# Shaping a minibinder against adenine DNA glycosylase

The binder covers a broad surface of loops and helices on adenine DNA glycosylase, a DNA repair enzyme, where tyrosines sit among many lysines and arginines. The binder has 92 residues and four helices.

Target sequence: MHLIAKPLLKWFDQFGRHSLPWQASKNSPINPYFVWLSEIMLQQTQVTTVIGYFNNFIRHFPDLTALANADEDAVLAQWAGLGYYARARNLRKCAKIVVTQYQGEFPKEIKAMIALPGIGESTAGAILSISFGQNHAILDGNVKRVLARYHQVKGHYGQSTTLKDLWHLARQYTPDTRNADYTQAIMDLGATLCTRSKPDCANCPLAAHCQAKKHGTQSEYPNLKPKKIKPMRETAMLIYRNKSGGVYLEKRPEKGIWGGLWSLVECENDAKIIAKMIAEFDTSAHIQQKLPMIKHSFTHFHLMISPIIVACTNTSKSFQSIAELKVGLPAPVKKILAQLG

Starting binder: MSQALKNVIFETMEIFVEEIKKAPKEKHEEALEDVLFLDDEKLEANGLDGPENKDVAEDFSEFLMEAAEAYTKGKADENQLDKMFDEFMSEY

Predicted complex (target, then binder):
């Protein structure tokens, strides 16, 4: 007795999609090339968009032999609009291997499928179950979320023990029959109903035994990977202004953040250091205003920017008009200068 | 994840792979700094500055740092970077 498969397949029979162009029909038997191609395309965008790309792609490359023999540029041209062209190059590489090493037919052993370019364990399971009716589980991100919620599985996907537990559950719940339908159904449930935010548990076929639903903990599962705390860096940005409202900018070194851009003078955000910098710039200068702090996030740290307007009256430095600036500026500098305009 | 954010992530990933492949091993971290990443300005310019999108962007930034480290240490080649990225995207 499968607590997931029975209610899920009943839901799929009523609400599933059964006429997609890559699916078998009365006049078109299952085509493993179509199954593979659609599974890869669905990694890029949603079903409704993939239909058009899929139909156009098979017009140009109707089988594995056509794809294997195609020029790379021709394949990329038909992939244009989906993005991430490495996936399209892997499609062509995979087709070449299947044609040359497997006589034009996908291998039916899961280890051989996983060895193909662009095909991981979950994708291999999807192709083998859908194309050949084999008893293989899938564990894509949608299925991971469904199962983690269903059993309140602790841990994030980067933990090998958590991933192993989820694979065990996925295999345990995969039925002995209707493997093609089950694979499609569990993917559809995760993609359309048991979504990352705002899952539709009221209409979920698994609600009766779902532990996250029972305890109201859907938003806690799967557990999020702990975010690394990025270092905080501080800087003061000194906005030297002359009587005409011009600003003093300096060019940043070519290497490093904002390399080669023009920016404000920076110093440590310390009152004594700021006062020394100001006096060295213009002996008559004074702090006119402190603007609100700006947080700017980089990939590897947060920068806390304290902008300080400094009125200058007696300096030989060259100031630039804000309205006439034609140099490249960092984003937070643009925001600061826009407040002065 | 919205398709708009997906497209920005796809574009950024392609740029990242091209830049890290071009850079000498000792300069792989510099390649990260020279690549346009998903910062607050880029998200805002694309109408993607909502909190859910910012959370995904931070996760992707962490992924890029992990991917660069793996590549630099010889623990991942270009094909392994693609598979790591597929796994990352499958969570969203």
């Amino acid at each position: 007795m499968h607590l997931i498969a029975k209610p899920l397949l009943k839901w799929f029979d009523q609400f599933g999609r059964h006429s997609l162009p890559w699916q078998a029909s009365k006049n078109s038997p299952i085509n493993p090339y179509f199954v593979w191609l659609s599974e890869i395309m669905l990694q890029q965008t949603q079903v409704t968009t993939v239909i058009g790309y899929f139909n156009n792609f098979i017009r140009h490359f109707p089988d594995l032999t056509a794809l294997a023999n195609a020029d790379e540029d021709a394949v990329l041209a038909q992939w244009a609009g989906l993005g991430y062209y490495a996936r399209a190059r892997n499609l062509r590489k995979c087709a070449k291997i299947v044609v040359t090493q497997y006589q034009g037919e996908f291998p039916k052993e899961i280890k051989a499928m996983i060895a193909l370019p662009g095909i991981g364990e979950s994708t291999a399971g999807a192709i083998l179950s859908i194309s050949f009716g084999q008893n293989h589980a899938i564990l894509d991100g949608n299925v991971k979320r469904v199962l983690a919620r269903y059993h309140q599985v602790k841990g994030h996907y980067g933990q090998s023990t958590t991933l192993k537990d989820l694979w065990h559950l996925a295999r345990q719940y995969t039925p002995d029959t209707r493997n093609a339908d089950y694979t499609q159904a569990i993917m559809d449930l995760g993609a359309t109903l048991c979504t990352r935010s705002k899952p539709d548990c009221a209409n979920c076929p698994l609600a009766a035994h779902c532990q996250a639903k029972k305890h109201g903990t859907q938003s806690e599962y799967p557990n999020l990977k702990p975010k690394k705390i990025k270092p905080m860096r501080e800087t003061a940005m000194l906005i030297y202004r002359n009587k005409s409202g011009g600003v003093y900018l300096e060019k940043r070194p070519e290497k490093g953040i904002w390399g080669g851009l023009w920016s404000l003078v920076e110093c440590e955000n310390d009152a004594k250091i700021i006062a020394k910098m100001i006096a060295e710039f213009d002996t008559s200068a004074h702090i006119q205003q402190k603007l609100p702090m700006i947080k700017h996030s980089f990939t590897h740290f947060h920068l806390m920017i304290s902008p300080i307007i400094v009125a200058c009256t007696n300096t030989s430095k060259s100031f630039q008009s804000i309205a006439e600036l034609k140099v490249g500026l960092p984003a937070p500098v643009k925001k600061i200068l826009a407040q002065l305009g | 994840m919205s398709q708009a954010l997906k497209n920005v992530i796809f574009e950024t990933m392609e740029i990242f792979v091209e830049e890290i492949k071009k850079a000498p091993k000792e300069k792989h971290e510099e390649a990260l700094e020279d690549v346009l990443f998903l910062d607050d300005e880029k998200l805002e310019a694309n109408g993607l500055d909502g909190p859910e999108n910012k959370d995904v962007a931070e996760d992707f930034s962490e992924f890029l740092m992990e991917a660069a480290e793996a590549y630099t240490k010889g623990k991942a080649d270009e094909n392994q970077l693609d598979k790591m990225f597929d796994e990352f995207m499958s969570e969203y």

All structures and binding effects here are computed, and only experiments could confirm them. Each mutant is compared with the parent, the best design up to that point.

## S61T+M65H

Problem: What does S61T+M65H do in helix 3?

Solution: It is expected to reduce affinity sharply. In the parent, Ser61 rests against target Thr299 and Met65 against target His300. The mutant cannot be placed reliably, so the contacts do not reveal which swap is responsible.

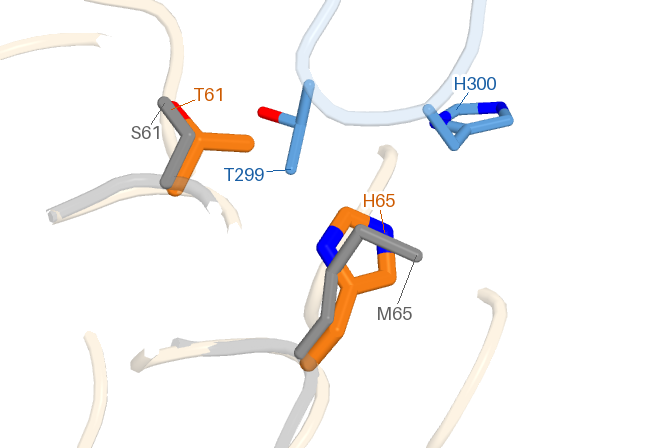
S61T+M65H is overlaid on the parent's pose, with old side chains gray, new ones orange, and target Thr299 and His300 blue. These views use one predicted model apiece and draw its polar contacts as dashes; the text goes by what most predictions agree on, which may be fewer bonds.

## E14W+Y92D

Problem: How does E14W+Y92D fare?

Solution: It comes out far behind in the prediction. Glu14 in helix 1 lies against target Tyr84 and Tyr85 and hydrogen-bonds to the latter's backbone, while the binder's terminal Tyr92 touches target Arg196. The mutant has no dependable pose, possibly because tryptophan cannot accept that hydrogen bond.

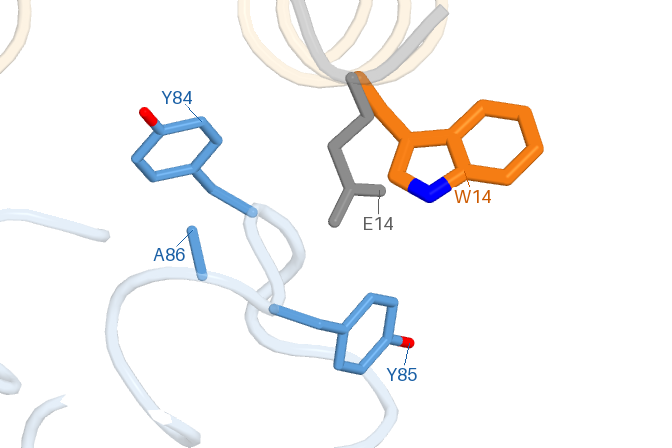
E14W is overlaid on the parent's pose beside target Tyr84, Tyr85 and Ala86.

## D34N+D82H

Problem: What follows when D34N+D82H replaces two aspartates?

Solution: The predicted effect is strongly positive, and this mutant becomes the parent. Position 34 in helix 2, previously without a lasting contact, forms a backbone-to-backbone hydrogen bond with target Gly256. In helix 4, His82 keeps the aspartate's hydrogen bond to target Tyr84 and also nestles against Tyr84 and Ala86. A ring plausibly covers this patch better, though either swap could carry the gain.

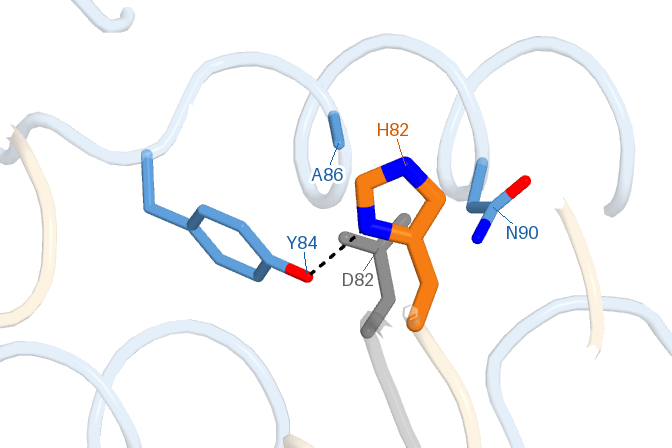
D82H is shown with target Tyr84, Ala86 and Asn90.

## F10L+E62Q

Problem: What comes of F10L+E62Q in helices 1 and 3?

Solution: The pair is expected to reduce affinity. Leu10 touches target Gln44 and Tyr84 as phenylalanine does, and Gln62 engages target Lys227 and Lys228 more closely than glutamate. However, helix 2 loses contacts with target Trp258, Thr299 and His300, which may outweigh that gain.

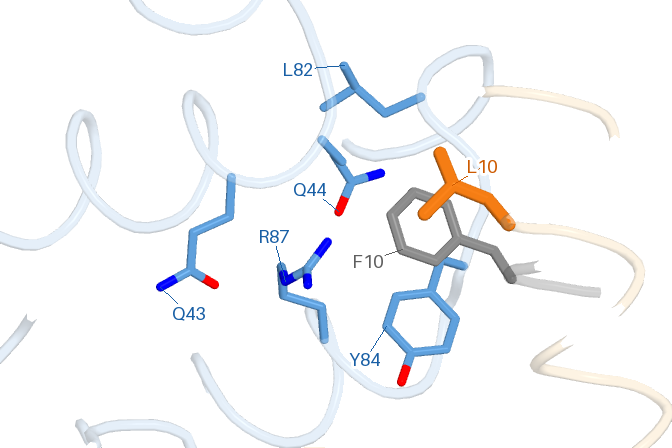
F10L is shown with target Gln44, Tyr84 and their neighbors.

## L36Y

Problem: How does L36Y, an aromatic swap in helix 2, compare?

Solution: It falls far behind in the prediction. Leu36 lies against target His300 and hydrogen-bonds to it through its own backbone. Tyr36 instead meets target Trp258, and binder Leu38 and Asp39 lose hydrogen bonds, suggesting that the ring unsettles this stretch.

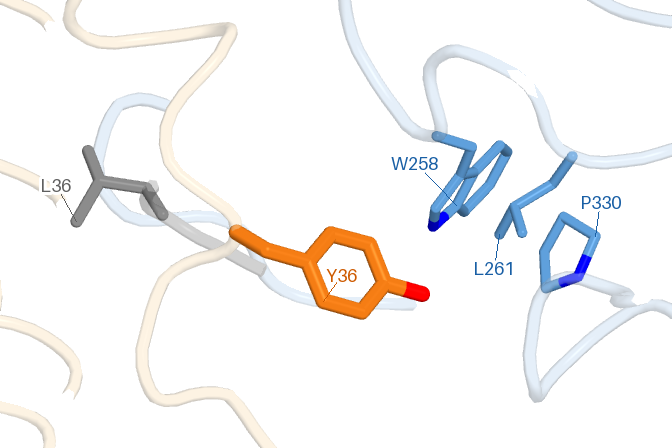
L36Y appears near target Trp258, Leu261 and Pro330, with the parent overlaid on the mutant's pose.

## L36A+E62L

Problem: What is the effect of L36A+E62L?

Solution: The predicted effect is strongly negative. Ala36 loses leucine's hold on target His300, while Leu62 leans on target Lys228, which glutamate only grazes. The binder shifts, perhaps because alanine is too short to keep helix 2 seated, although the swaps are not separated.

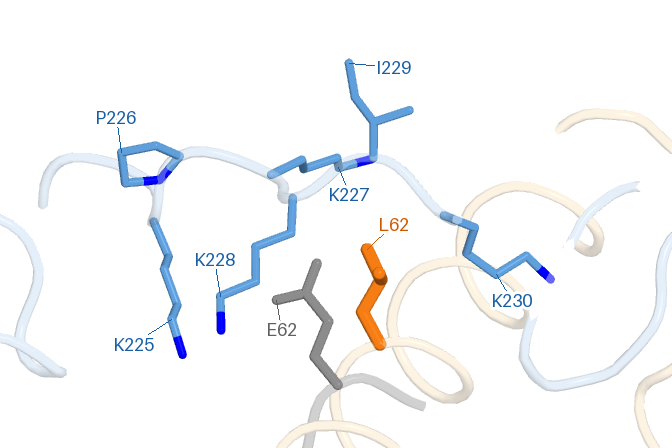
E62L is shown along target residues Lys225 to Lys230.

## F37A

Problem: What happens when F37A removes a ring from helix 2?

Solution: The swap is expected to enhance affinity and is carried forward. Phe37 touches target Gly256, whereas Ala37 reaches both Gly256 and Ile257, so a small side chain may let this loop sit closer. The binder also shifts: its Lys6 replaces its Gln3 in bonding to the backbone of target Gln44, and its Glu14 gains a salt bridge with target Arg89.

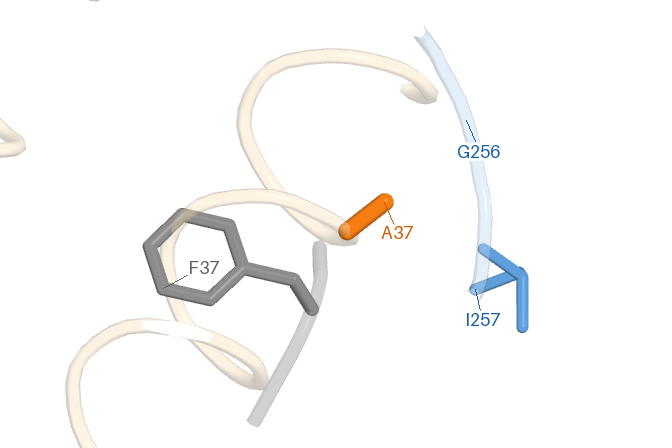
F37A is shown with target Gly256 and Ile257.

## N34W+M65Q

Problem: Where does N34W+M65Q stand against the new parent?

Solution: It comes out behind in the prediction. Trp34 adds target Gly256 to asparagine's contact with Lys255, but binder Ala37 loses that glycine, suggesting competition for the same loop. Gln65, like methionine, only brushes target His300.

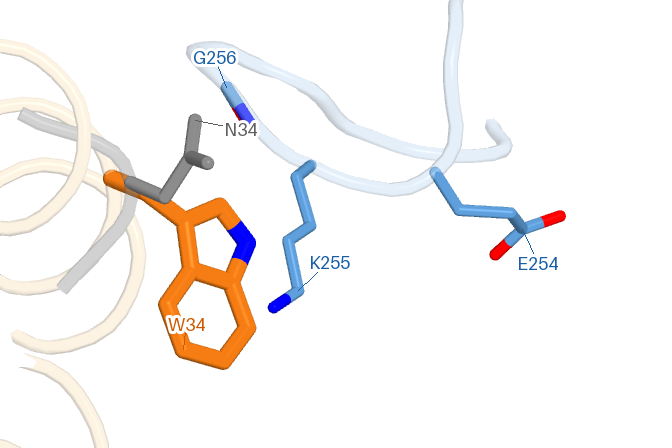
N34W is shown with target Glu254, Lys255 and Gly256.

## L43Q

Problem: What does the polar swap L43Q do in helix 2?

Solution: Its predicted effect is negative. Leu43 scarcely reaches target Thr299, and Gln43 has no lasting partner, so direct contacts explain little. The cost may be indirect, as binder Glu58 and Lys83 lose their packing against target Thr299 and Ile119, respectively.

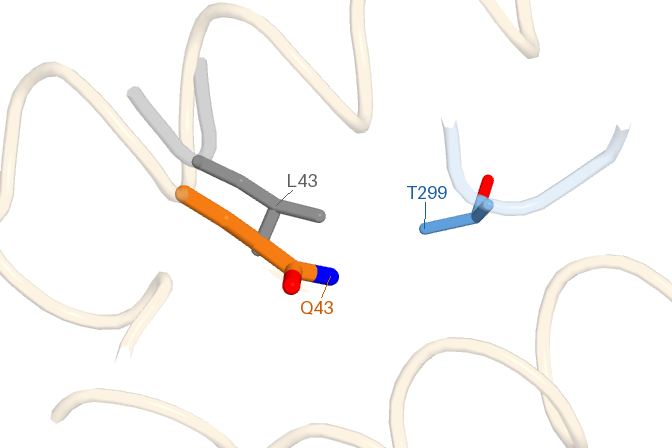
L43Q is shown with target Thr299.

## L36S+F85V

Problem: What follows when L36S+F85V shrinks two side chains?

Solution: This mutant is expected to reduce affinity greatly. Val85 in helix 4 retains phenylalanine's contact with target Tyr84, but Ser36 leaves target His300 and merely skims Phe298 and Thr299 as the binder shifts. Losing Leu36 is again a likely cause, though valine may contribute.

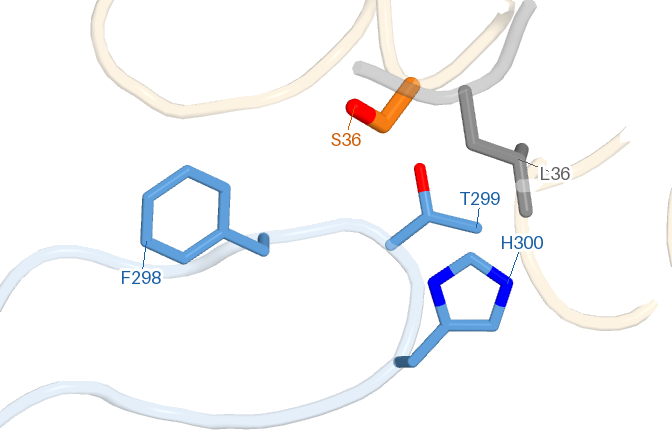
L36S is shown with target Phe298, Thr299 and His300.

## K6Y+S61Y

Problem: How do the two tyrosines of K6Y+S61Y fare?

Solution: They leave the mutant far behind in the prediction. Tyr6 loses lysine's hydrogen bond to the backbone of target Gln44. Ser61 fits against target Thr299 and hydrogen-bonds to it, whereas Tyr61 meets target His300 instead. Either lost bond could matter.

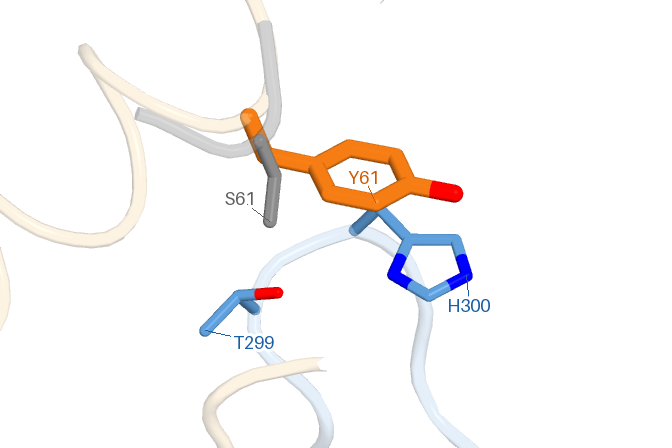
S61Y is shown with target Thr299 and His300.

## M13D

Problem: What happens when M13D adds a charge to helix 1?

Solution: Predicted affinity is about the same, and the parent stays. Asp13 keeps methionine's contact with target Tyr84 and adds a hydrogen bond to it. Binder His82 meanwhile switches its hydrogen bond from that tyrosine to target Asn90, so the changes may cancel.

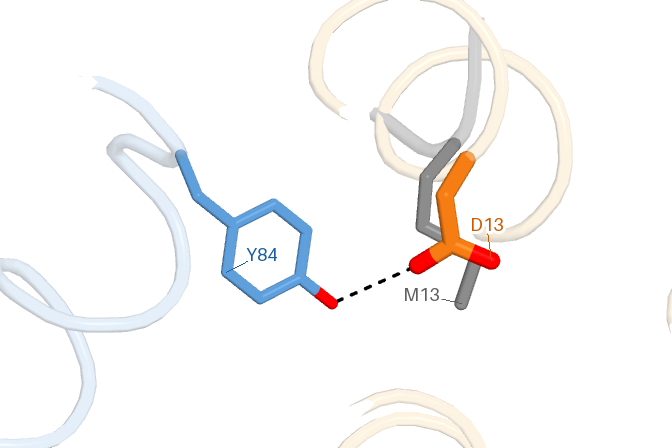
M13D is shown with target Tyr84.

## E62D

Problem: What does shortening an acid with E62D do?

Solution: The predicted effect is neutral, and the swap is not kept. In this parent, Glu62 forms salt bridges with target Lys225 and Lys228. Asp62 only touches Lys228, but binder Glu66 gains a bridge to that lysine, which may compensate.

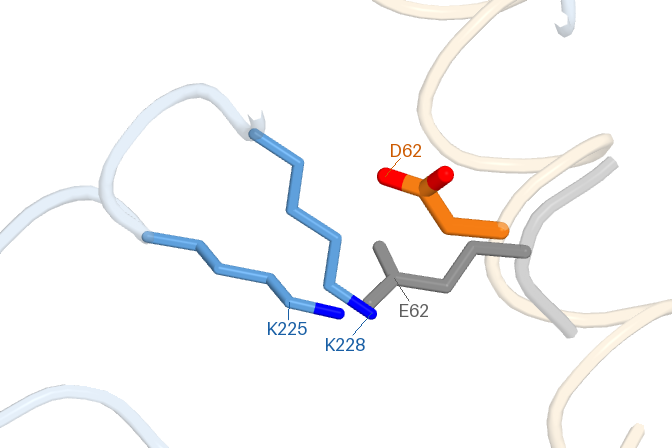
E62D is shown with target Lys225 and Lys228.

## D39N+E91W

Problem: What comes of D39N+E91W in helices 2 and 4?

Solution: It comes out ahead in the prediction and becomes the parent. Glu91 touches only target Tyr157, while Trp91 spreads across target Lys144, His156, Tyr157, Leu166 and Pro222. Asp39 grazes target Thr299, and Asn39 has no stable partner. A broad ring covering a partly nonpolar patch is the likelier explanation, but neither swap is tested alone.

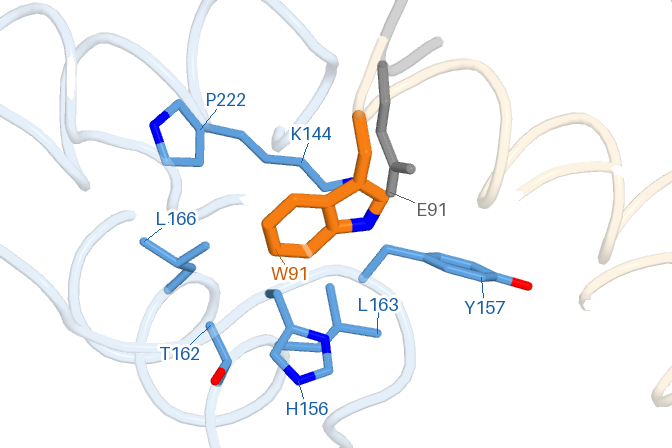
E91W is shown among target residues including Lys144, His156, Tyr157, Leu166 and Pro222.

## E33Q

Problem: What happens when E33Q removes a charge from helix 2?

Solution: The prediction is essentially level, so the parent stays. Glu33 forms a salt bridge with target Arg233, which Gln33 hardly reaches. An unfavorable approach between binder Lys54 and target Lys227 also disappears, perhaps offsetting the loss.

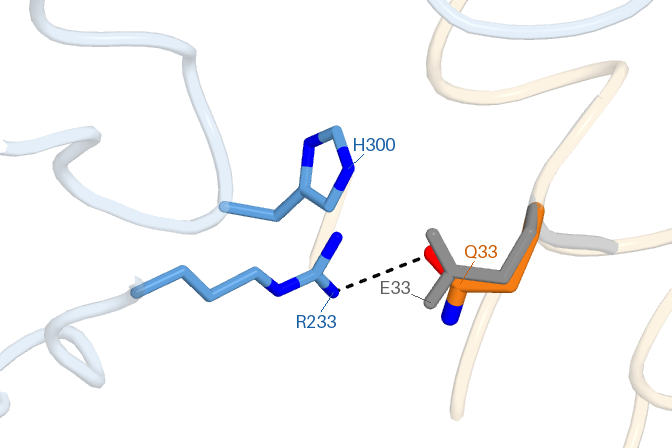
E33Q is shown with target Arg233 and His300.

## L36Y+F63M

Problem: How does L36Y+F63M compare?

Solution: It is expected to reduce affinity. Tyr36 keeps leucine's contact with target His300 this time, and Met63 in helix 3 settles against target Tyr157, which phenylalanine only skims. Yet binder Ser61 loses its packing against target Thr299, hinting at a poorer fit along that loop.

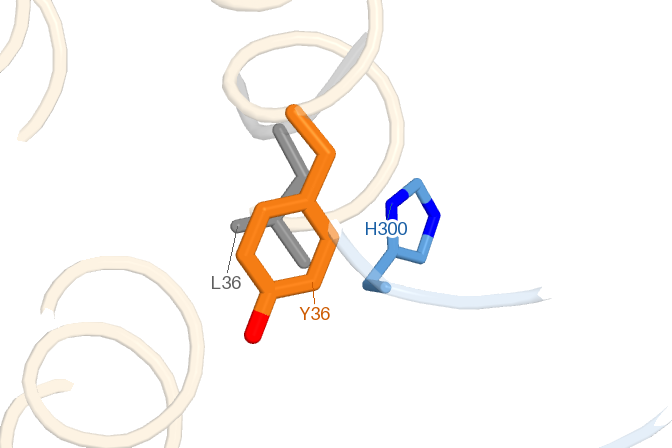
L36Y is shown with target His300.

## What the target wants

The best design carries D34N+F37A+D39N+D82H+E91W and comes out far ahead of the start in the prediction, with a confidently modelled interface.

Final binder: MSQALKNVIFETMEIFVEEIKKAPKEKHEEALENVLALNDEKLEANGLDGPENKDVAEDFSEFLMEAAEAYTKGKADENQLHKMFDEFMSWY

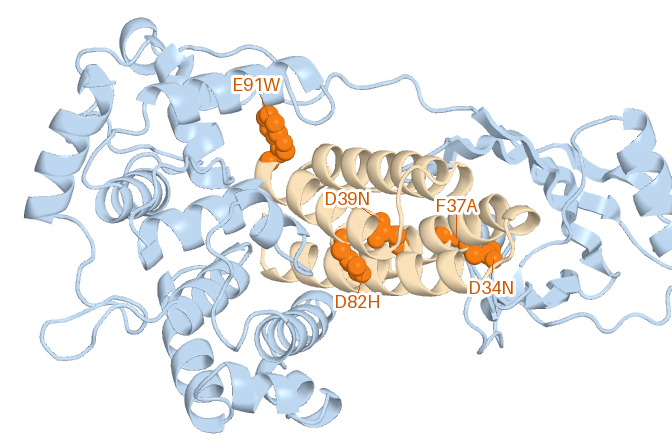
The final complex shows the target in pale blue, the binder in pale orange and the changed side chains as orange spheres.

The predictions favor leucine at binder position 36 against target His300, and a small side chain at 37 beside target Gly256 and Ile257. On the less direct evidence of paired swaps, they favor binder Asn34 by that same loop, His82 at target Tyr84 and Ala86, and a broad aromatic at 91 around target Tyr157.

They also appear to favor keeping the binder's hydrogen-bonding Lys6, Glu14 and small Ser61, which meet target Gln44, Tyr85 and Thr299, respectively. Acids along helix 3 complement the target's lysine-rich loop, while binder positions 13, 33 and 62 tolerate the single swaps tried. The predictions argue against replacing binder Leu36 or making Leu43 polar and, more tentatively, against bulky rings at binder positions 6, 14, 34 and 61.